# Mutating a nanobody against a putative Bacteroidales metallo-hydrolase

The target, a putative metallo-hydrolase from Bacteroidales: MELYKVVNSIFTSYTYILPVGEKECWLVDCGDIDKVIEAGWKVKGVLLTHVHFDHIYGLNELMKYMPNVVVYTNTEGQQALQNPKWNFSEYHLDQPNFVFDRPDAVRVIEKECWISLDSVLSVFVLFTPGHENSCLSFVIDNMLFTGDSYIPGVNVVTILPRSNKEEAAFSLDRLRKLEESGFIICPGHLV

The starting nanobody, numbered sequentially rather than by an antibody scheme: EVQLVESGGGLVQAGGSLGLSCSASGLTDDILRMGWYRQAPGKQREFVARITRGGVTDYADTVKGRFTISRDNAKNTVYLQMNSLKPEDTAVYYCSSTLAGGITYWGQGTLVTVSS

Predicted starting complex, target first:
């Protein structure tokens, strides 16, 4: 599978582009959405690795252009999309607070499972909490999208109000074992 | 728990072909990838081939172009077609599965002997 990515302007997070058809894609996280639209992509849906502002800030603009997009997250992420304190948009002094305008577009993943992206890609959803409780990781073929639960060469941030140090260590160990078995890490940030 | 059963091993002449299969049973929903490793007498176990649920394959350099891995997702079965066999392909071939928890399960192994 071809994988494209955008280095986002906020904290150099990534938006990953997963092709599922001719100029049709799914995203992993959603930052500088203008770059995705300008490249001619029709977005079918978004997989959120976690609900922090630097990974989600493009969602409302995306929905204006493509109102049928679905957004996958867990229960904690669904709540954080409606709470600027929990998604950390409240701490970006030069930015408006973030509240997702389309809660009806959210699809909640309640357990680890396979999901299908337009009958083209199979995604296994891992629950990898610790950095914060909305953290998911996604396995797609040989790629493992880890968000901020594992960034090679960088310590996992566990000092946030919704962090849990013990959960983060467990999640990291699990993700490292998958990397050792040959999965390619697609992290949440350019380092 | 996942159980892996290999079949298809045996004796074959150099230059010949042999097909292996491996069936997975039990709690198979969290299998991310299946594959084949082999171990020759007195040597360490080495990677041969692996395949994801979506059909993406990876091969050791020593078998590229000669071996083909495939899978039937409905049967939870993975196949290894081995062509142009050489005496150095003689080994016990092990089926493997990598689960979402990061744990790898192994089959009991099936012996392949390639005579010159």

All structures and outcomes here are computer predictions, not measurements, and real binding may differ.

## Round 1: p.Gly101Trp

Q: Binder Gly101, in CDR3, only grazes target Arg174. What does tryptophan do here?

A: Predicted binding is essentially unchanged, and the starting design remains the parent. The ring lies against target Phe170 and Arg174, but binder Leu32 loses target Leu178 and binder Arg33 loses its hydrogen bond to target Asn142. Gains and losses may cancel.

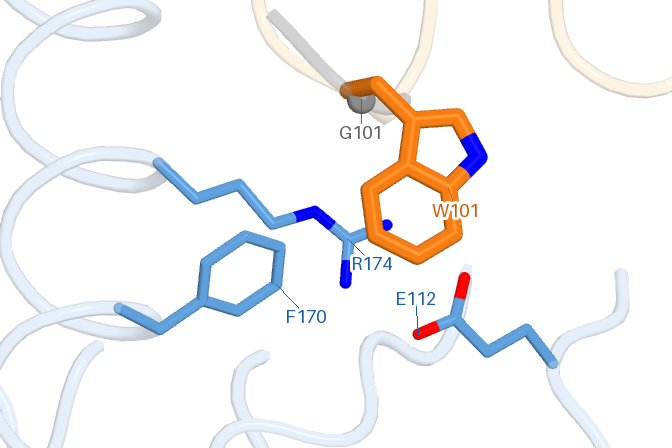
p.Gly101Trp near target Glu112, Phe170 and Arg174, with the old residue gray, the new one orange and the target's residues blue. In every panel, a dashed line is a polar contact in that particular model; some don't hold up in repeat predictions, and the text doesn't count them.

## Round 2: p.Leu32Phe

Q: Binder Leu32, in CDR1, nestles among target Trp114, Phe124, Val139, Leu178 and Phe183. How does phenylalanine compare?

A: The mutation is predicted to impair binding severely, and no reliable binding arrangement emerges. Both side chains are hydrophobic, so shape is the likely problem: a larger, rigid ring may not fit where branched leucine does.

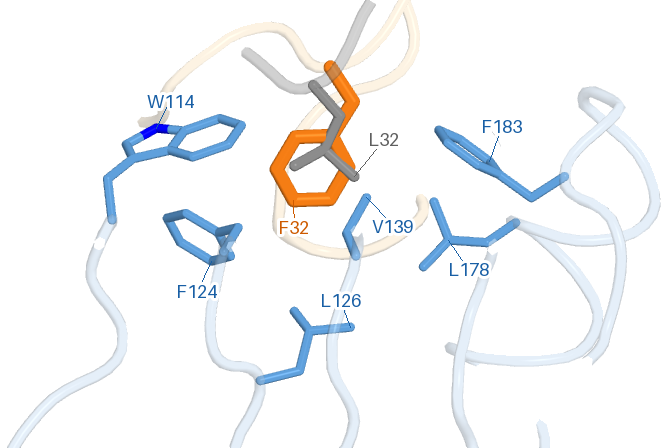
p.Leu32Phe with target Trp114, Phe124, Val139, Leu178 and Phe183.

## Round 3: p.Gly101Pro

Q: What happens when the binder's Gly101, at the fringe of target Arg174, becomes proline?

A: This variant comes out far behind in the prediction, without a trustworthy placement on the target. Since bulky tryptophan is tolerated here, proline's constrained backbone probably distorts CDR3.

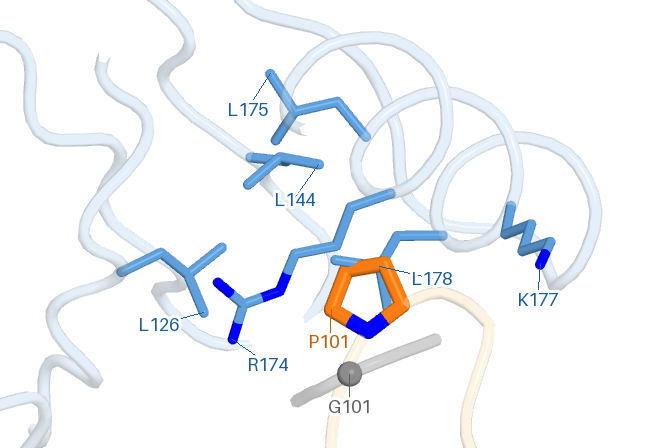
p.Gly101Pro overlaid on the parent's pose, near target Arg174, Lys177 and Leu178.

## Round 4: p.Gly54Asn

Q: In CDR2, binder Gly54 hydrogen-bonds to target Asp141 through its backbone. What is the effect of asparagine?

A: Predicted binding is greatly improved, and this design becomes the parent. Asn54 rests against target Leu121, Ser122 and Asp141, hydrogen-bonding to Asp141 and the Ser122 backbone. Binder Arg53 also reaches target Ser122, and binder Asp58 bonds to target Asn142. A short amide, able to donate and accept hydrogen bonds, seems well matched to this polar spot.

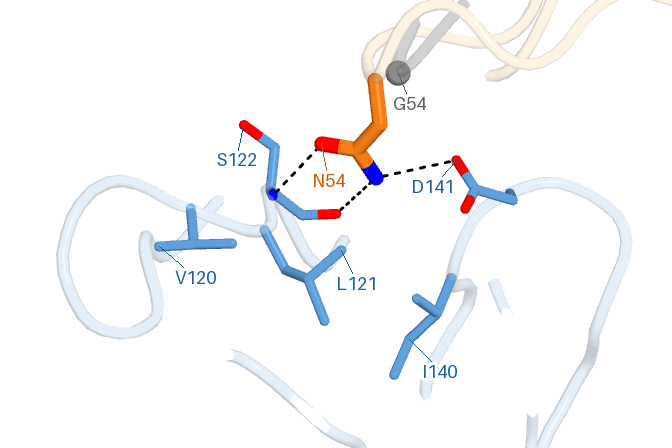
p.Gly54Asn with target Leu121, Ser122 and Asp141.

## Round 5: p.Ala100Trp

Q: Binder Ala100, in CDR3, touches target Phe124, and its backbone hydrogen-bonds to target Arg174. How does tryptophan fare?

A: It is predicted to destabilize the complex strongly. Trp100 contacts target Phe124, Leu126 and Arg174, but the backbone bond disappears and binder Leu32 loses target Leu178. The ring probably pushes the loop out of position.

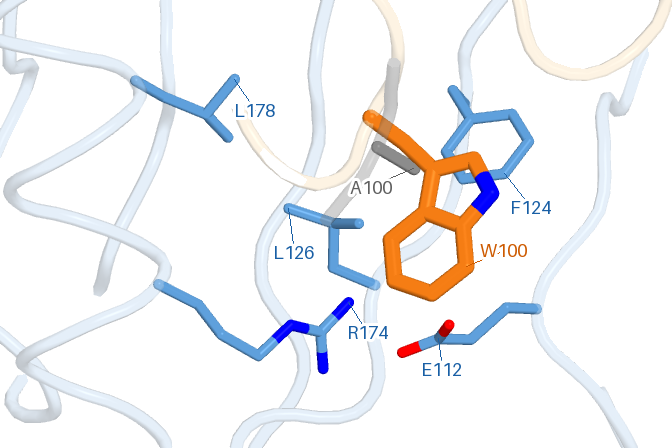
p.Ala100Trp with target Phe124, Leu126, Arg174 and Leu178.

## Round 6: p.Gly102Val

Q: Binder Gly102, also in CDR3, brushes Lys177 and Leu178 on a target helix. What does valine change?

A: Predicted binding is sharply reduced. Val102 presses against target Arg174, Lys177 and Leu178, while binder Leu32 loses target Trp114 and Leu178. The branched side chain may prop the surfaces apart, adding peripheral contact at the expense of the hydrophobic core.

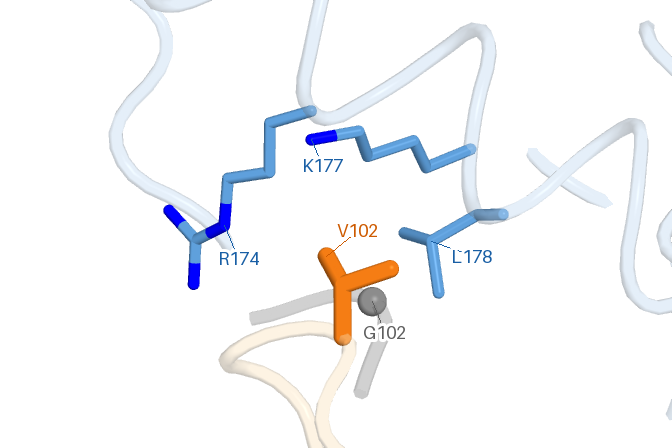
p.Gly102Val with target Arg174, Lys177 and Leu178.

## Round 7: p.Asn54Leu

Q: Binder Asn54 touches target Leu121 and hydrogen-bonds to target Ser122 and Asp141. How does similarly sized leucine perform?

A: Leucine falls far behind in the prediction, so Asn54 stays. Leu54 contacts only target Ser122, and both hydrogen bonds vanish. Binder Arg33 and Arg50 gain contacts around target Ser181, but binder Asp29, Leu32 and Thr52 each lose one. Asparagine's advantage therefore seems to lie in its polar group, beyond simply filling space.

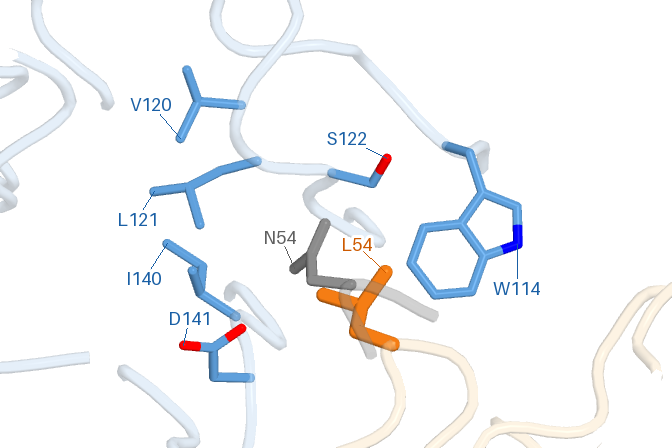
p.Asn54Leu with target Leu121, Ser122 and Asp141.

## Round 8: p.Gly101Ser

Q: Binder Gly101 still makes only glancing contact with target Arg174. What about serine?

A: Serine is predicted to improve binding and joins Asn54 in the parent. It too only skims Arg174. The changes appear in CDR1: binder Asp30 replaces the Asp29 backbone as hydrogen-bond partner of target Trp114, and Asp29 sits near the like-charged target Glu112. These contacts do not clearly explain the gain.

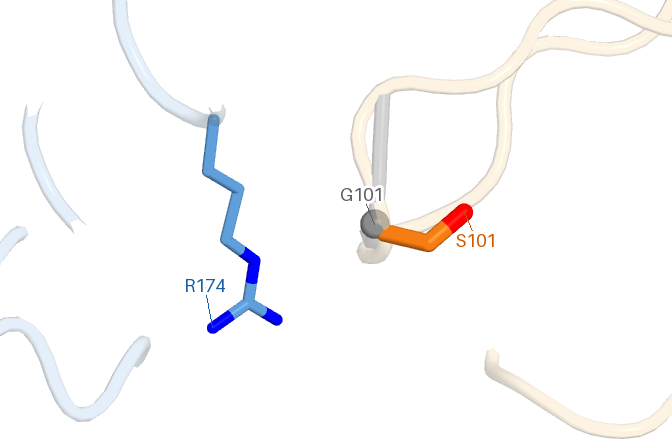
p.Gly101Ser beside target Arg174.

## Round 9: p.Arg53His

Q: Binder Arg53, in CDR2, lies against target Trp114 and Ser122. What follows from switching to histidine?

A: Predicted binding is reduced. His53 keeps Trp114 but misses Ser122. Binder Arg33 picks up target Gly182, while binder Asp30 loses its bond to Trp114 and binder Leu32 loses target Val139. Arginine's length is probably what lets it span both strand residues.

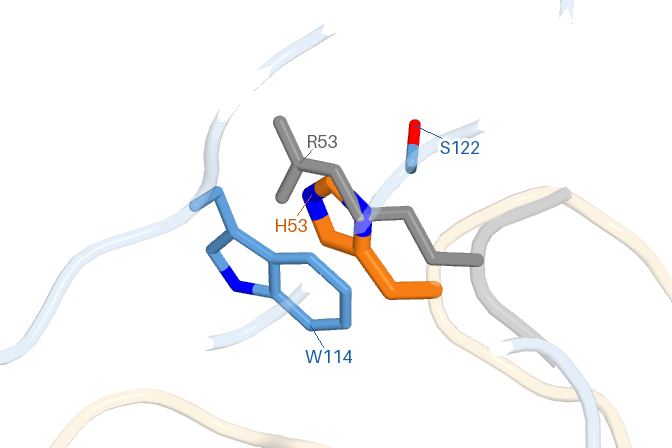
p.Arg53His with target Trp114 and Ser122.

## Round 10: p.Ala100Trp

Q: With Ser101 next door, binder Ala100 still touches target Phe124 and bonds to target Arg174. How does tryptophan do in this setting?

A: Again it is predicted to impair binding heavily. The ring meets target Phe124, Leu126 and Arg174, and the backbone bond to Arg174 is lost. Binder Asp30 also lets go of target Trp114 and Phe124, although binder Asp29 regains Trp114. The same result in two parents suggests that this site has little room.

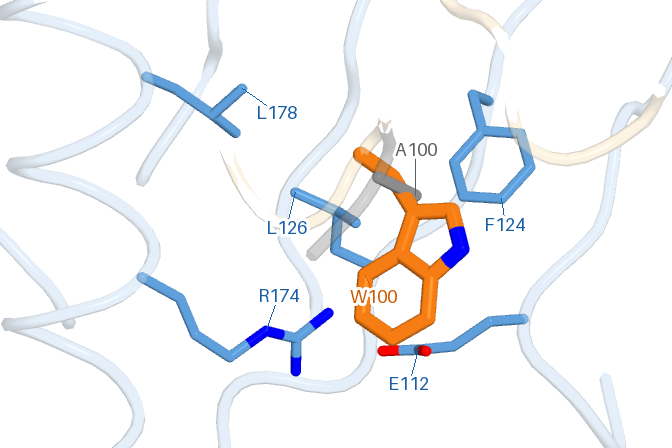
p.Ala100Trp in the Ser101 background, with target Phe124, Leu126 and Arg174.

## Round 11: p.Asp30Arg

Q: Binder Asp30, in CDR1, hydrogen-bonds to target Trp114 and touches target Phe124. What does reversing its charge with arginine do?

A: The mutation is predicted to stabilize the complex and is carried forward. Arg30 trades those contacts for a salt bridge with target Glu112. Binder Asp29 is no longer close to Glu112 and recovers its backbone bond to Trp114. Better charge matching likely outweighs Arg30's proximity to the positive target Arg174.

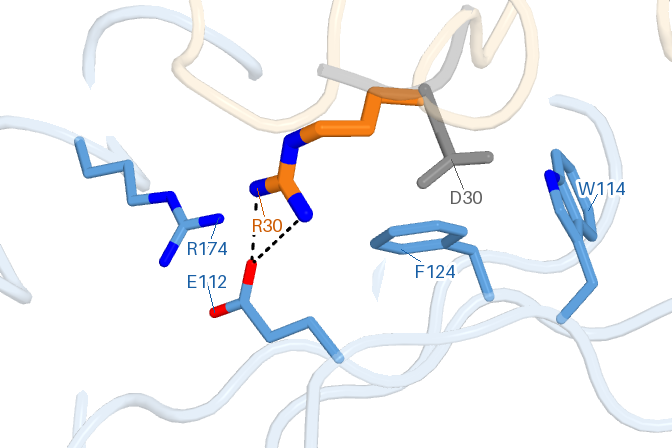
p.Asp30Arg with target Glu112, Trp114, Phe124 and Arg174.

## Round 12: p.Ala100Gly

Q: Binder Ala100 offers a methyl group to target Phe124 and a backbone bond to target Arg174. How does glycine compare?

A: Glycine comes out behind in the prediction. The bond survives, but the Phe124 contact goes. Taken with the tryptophan results, this suggests alanine is large enough to reach the ring yet small enough to preserve the bond.

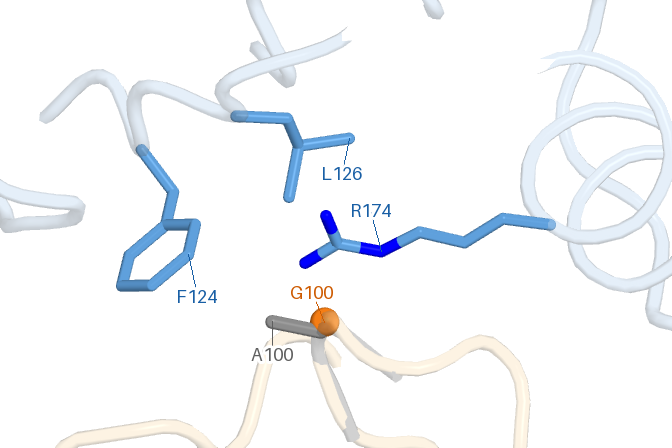
p.Ala100Gly with target Phe124, Leu126 and Arg174.

## Round 13: p.Leu32Gln

Q: Binder Leu32 remains surrounded by target Trp114, Phe124, Val139, Leu178 and Phe183. What is the result with glutamine?

A: Predicted binding is drastically reduced, with no dependable docked structure. Burying an amide among nonpolar side chains is probably costly. Given the phenylalanine result, this pocket appears selective for both shape and hydrophobicity.

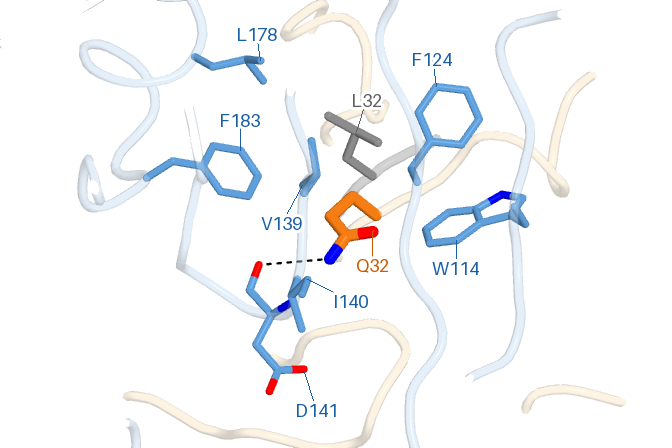
p.Leu32Gln with target Trp114, Phe124, Val139, Leu178 and Phe183.

## Round 14: p.Arg33Ala

Q: Binder Arg33, in CDR1, hydrogen-bonds to target Asn142 and the Ser181 backbone, and leans on target Phe183. What happens on shortening it to alanine?

A: The change is predicted to destabilize the complex. Ala33 makes neither bond and scarcely reaches Phe183. Binder Arg50 takes over the Ser181 bond amid other small gains, but binder Thr52 and Asp58 lose their bonds to target Asp141 and Asn142. Lost packing, lost bonds or both could be responsible.

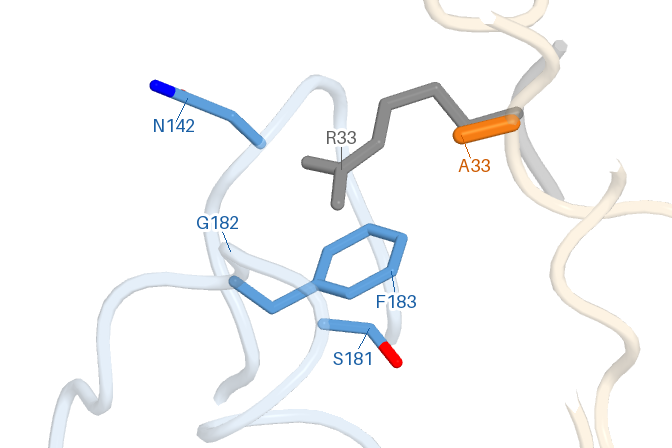
p.Arg33Ala with target Asn142, Ser181 and Phe183.

## Round 15: p.Arg33Met

Q: How does methionine, long but uncharged, handle binder Arg33's place against target Asn142, Ser181 and Phe183?

A: Predicted binding is about the same, and the parent keeps Arg33. Met33 lies against target Gly182 and Phe183, and binder Arg50 again supplies the Ser181 bond, while CDR2 exchanges several other contacts. Compared with alanine, this suggests that reaching Phe183 matters more than charge or arginine's own hydrogen bonds.

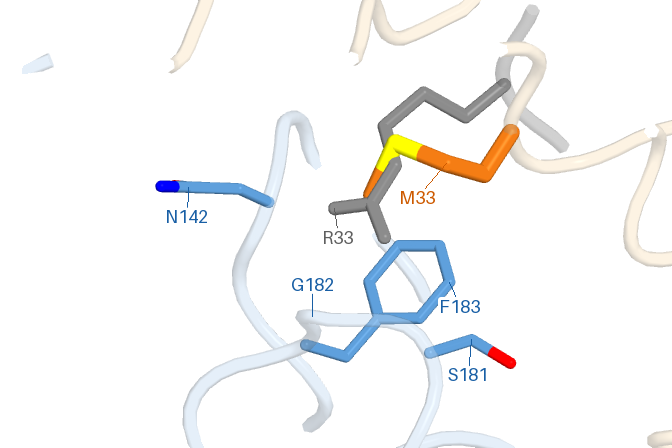
p.Arg33Met with target Asn142, Ser181, Gly182 and Phe183.

## Round 16: p.Ile31Thr

Q: Binder Ile31, in CDR1, has only marginal contact with target Trp114. What does smaller, polar threonine do?

A: It is predicted to impair binding. Thr31 is just as peripheral, and the only loss is the bond between binder Asp58 and target Asn142. Local contacts do not explain the outcome; isoleucine may help shape CDR1.

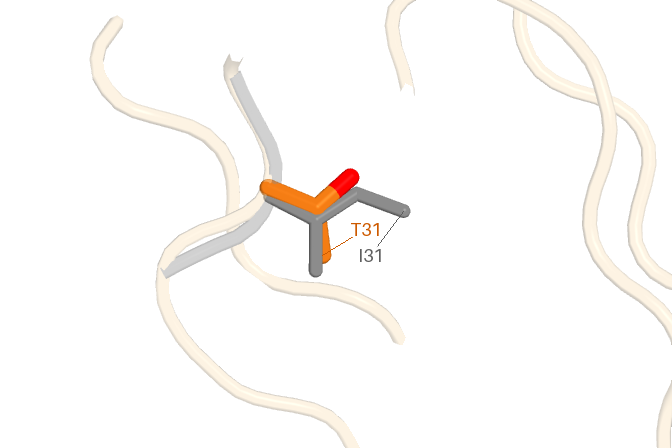
p.Ile31Thr, with no target residue near enough to be drawn.

## Round 17: p.Thr104Ile

Q: Binder Thr104, in CDR3, lightly brushes target Ser181. What is the effect of isoleucine?

A: The prediction is effectively a tie, so Thr104 stays. Ile104 is equally marginal and no other contacts change, suggesting that this position contributes little to the interface.

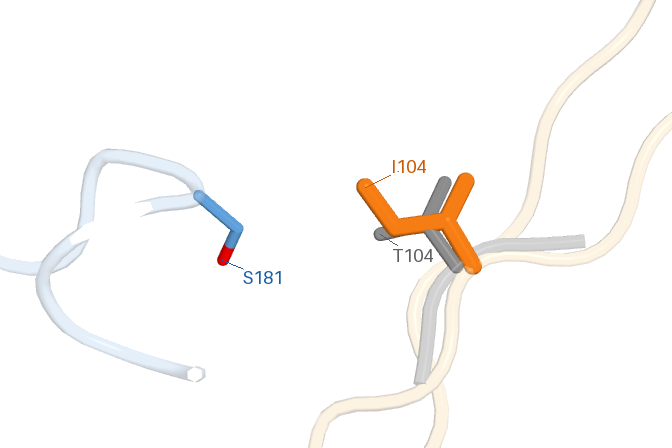
p.Thr104Ile beside target Ser181.

## The resulting design

The best design combines p.Asp30Arg, p.Gly54Asn and p.Gly101Ser. It comes out far ahead of the starting nanobody in the prediction, with a confidently modelled interface.

Its sequence: EVQLVESGGGLVQAGGSLGLSCSASGLTDRILRMGWYRQAPGKQREFVARITRNGVTDYADTVKGRFTISRDNAKNTVYLQMNSLKPEDTAVYYCSSTLASGITYWGQGTLVTVSS

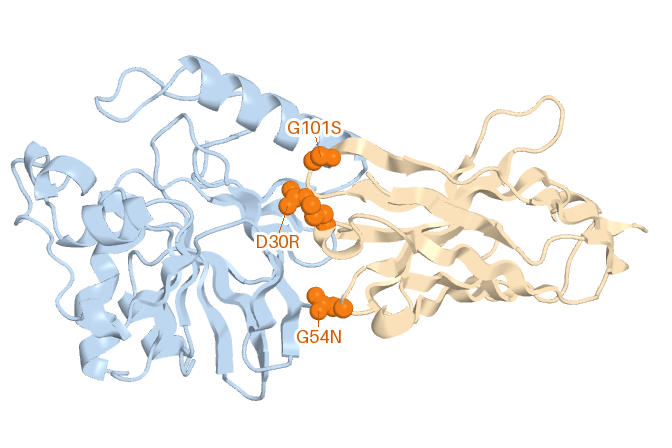
The whole final complex, with the target pale blue, the binder pale orange and side chains that differ from the start as orange spheres.

## What this target wants from a binder

The predictions favor leucine at binder position 32, seated in the target's hydrophobic pocket of Trp114, Phe124, Val139, Leu178 and Phe183. Around it, they favor alanine at binder position 100 to touch target Phe124 while its backbone bonds to Arg174, and a long side chain at 33, arginine or methionine, to reach target Phe183.

At the polar rim, the preferred binder residues are asparagine at 54 for hydrogen bonds to target Ser122 and Asp141, arginine at 53 to span target Trp114 and Ser122, and arginine at 30 to pair with target Glu112. Binder Ser101 and Ile31 are also favored, for less clear reasons.

The changes to avoid in the binder are phenylalanine or glutamine at 32, tryptophan at 100, proline at 101, valine at 102 and leucine at 54, along with trimming positions 33, 53 or 100 until they lose contact. In these predictions, extra bulk in CDR3 brings no benefit when it disturbs Leu32 or the backbone bond to target Arg174.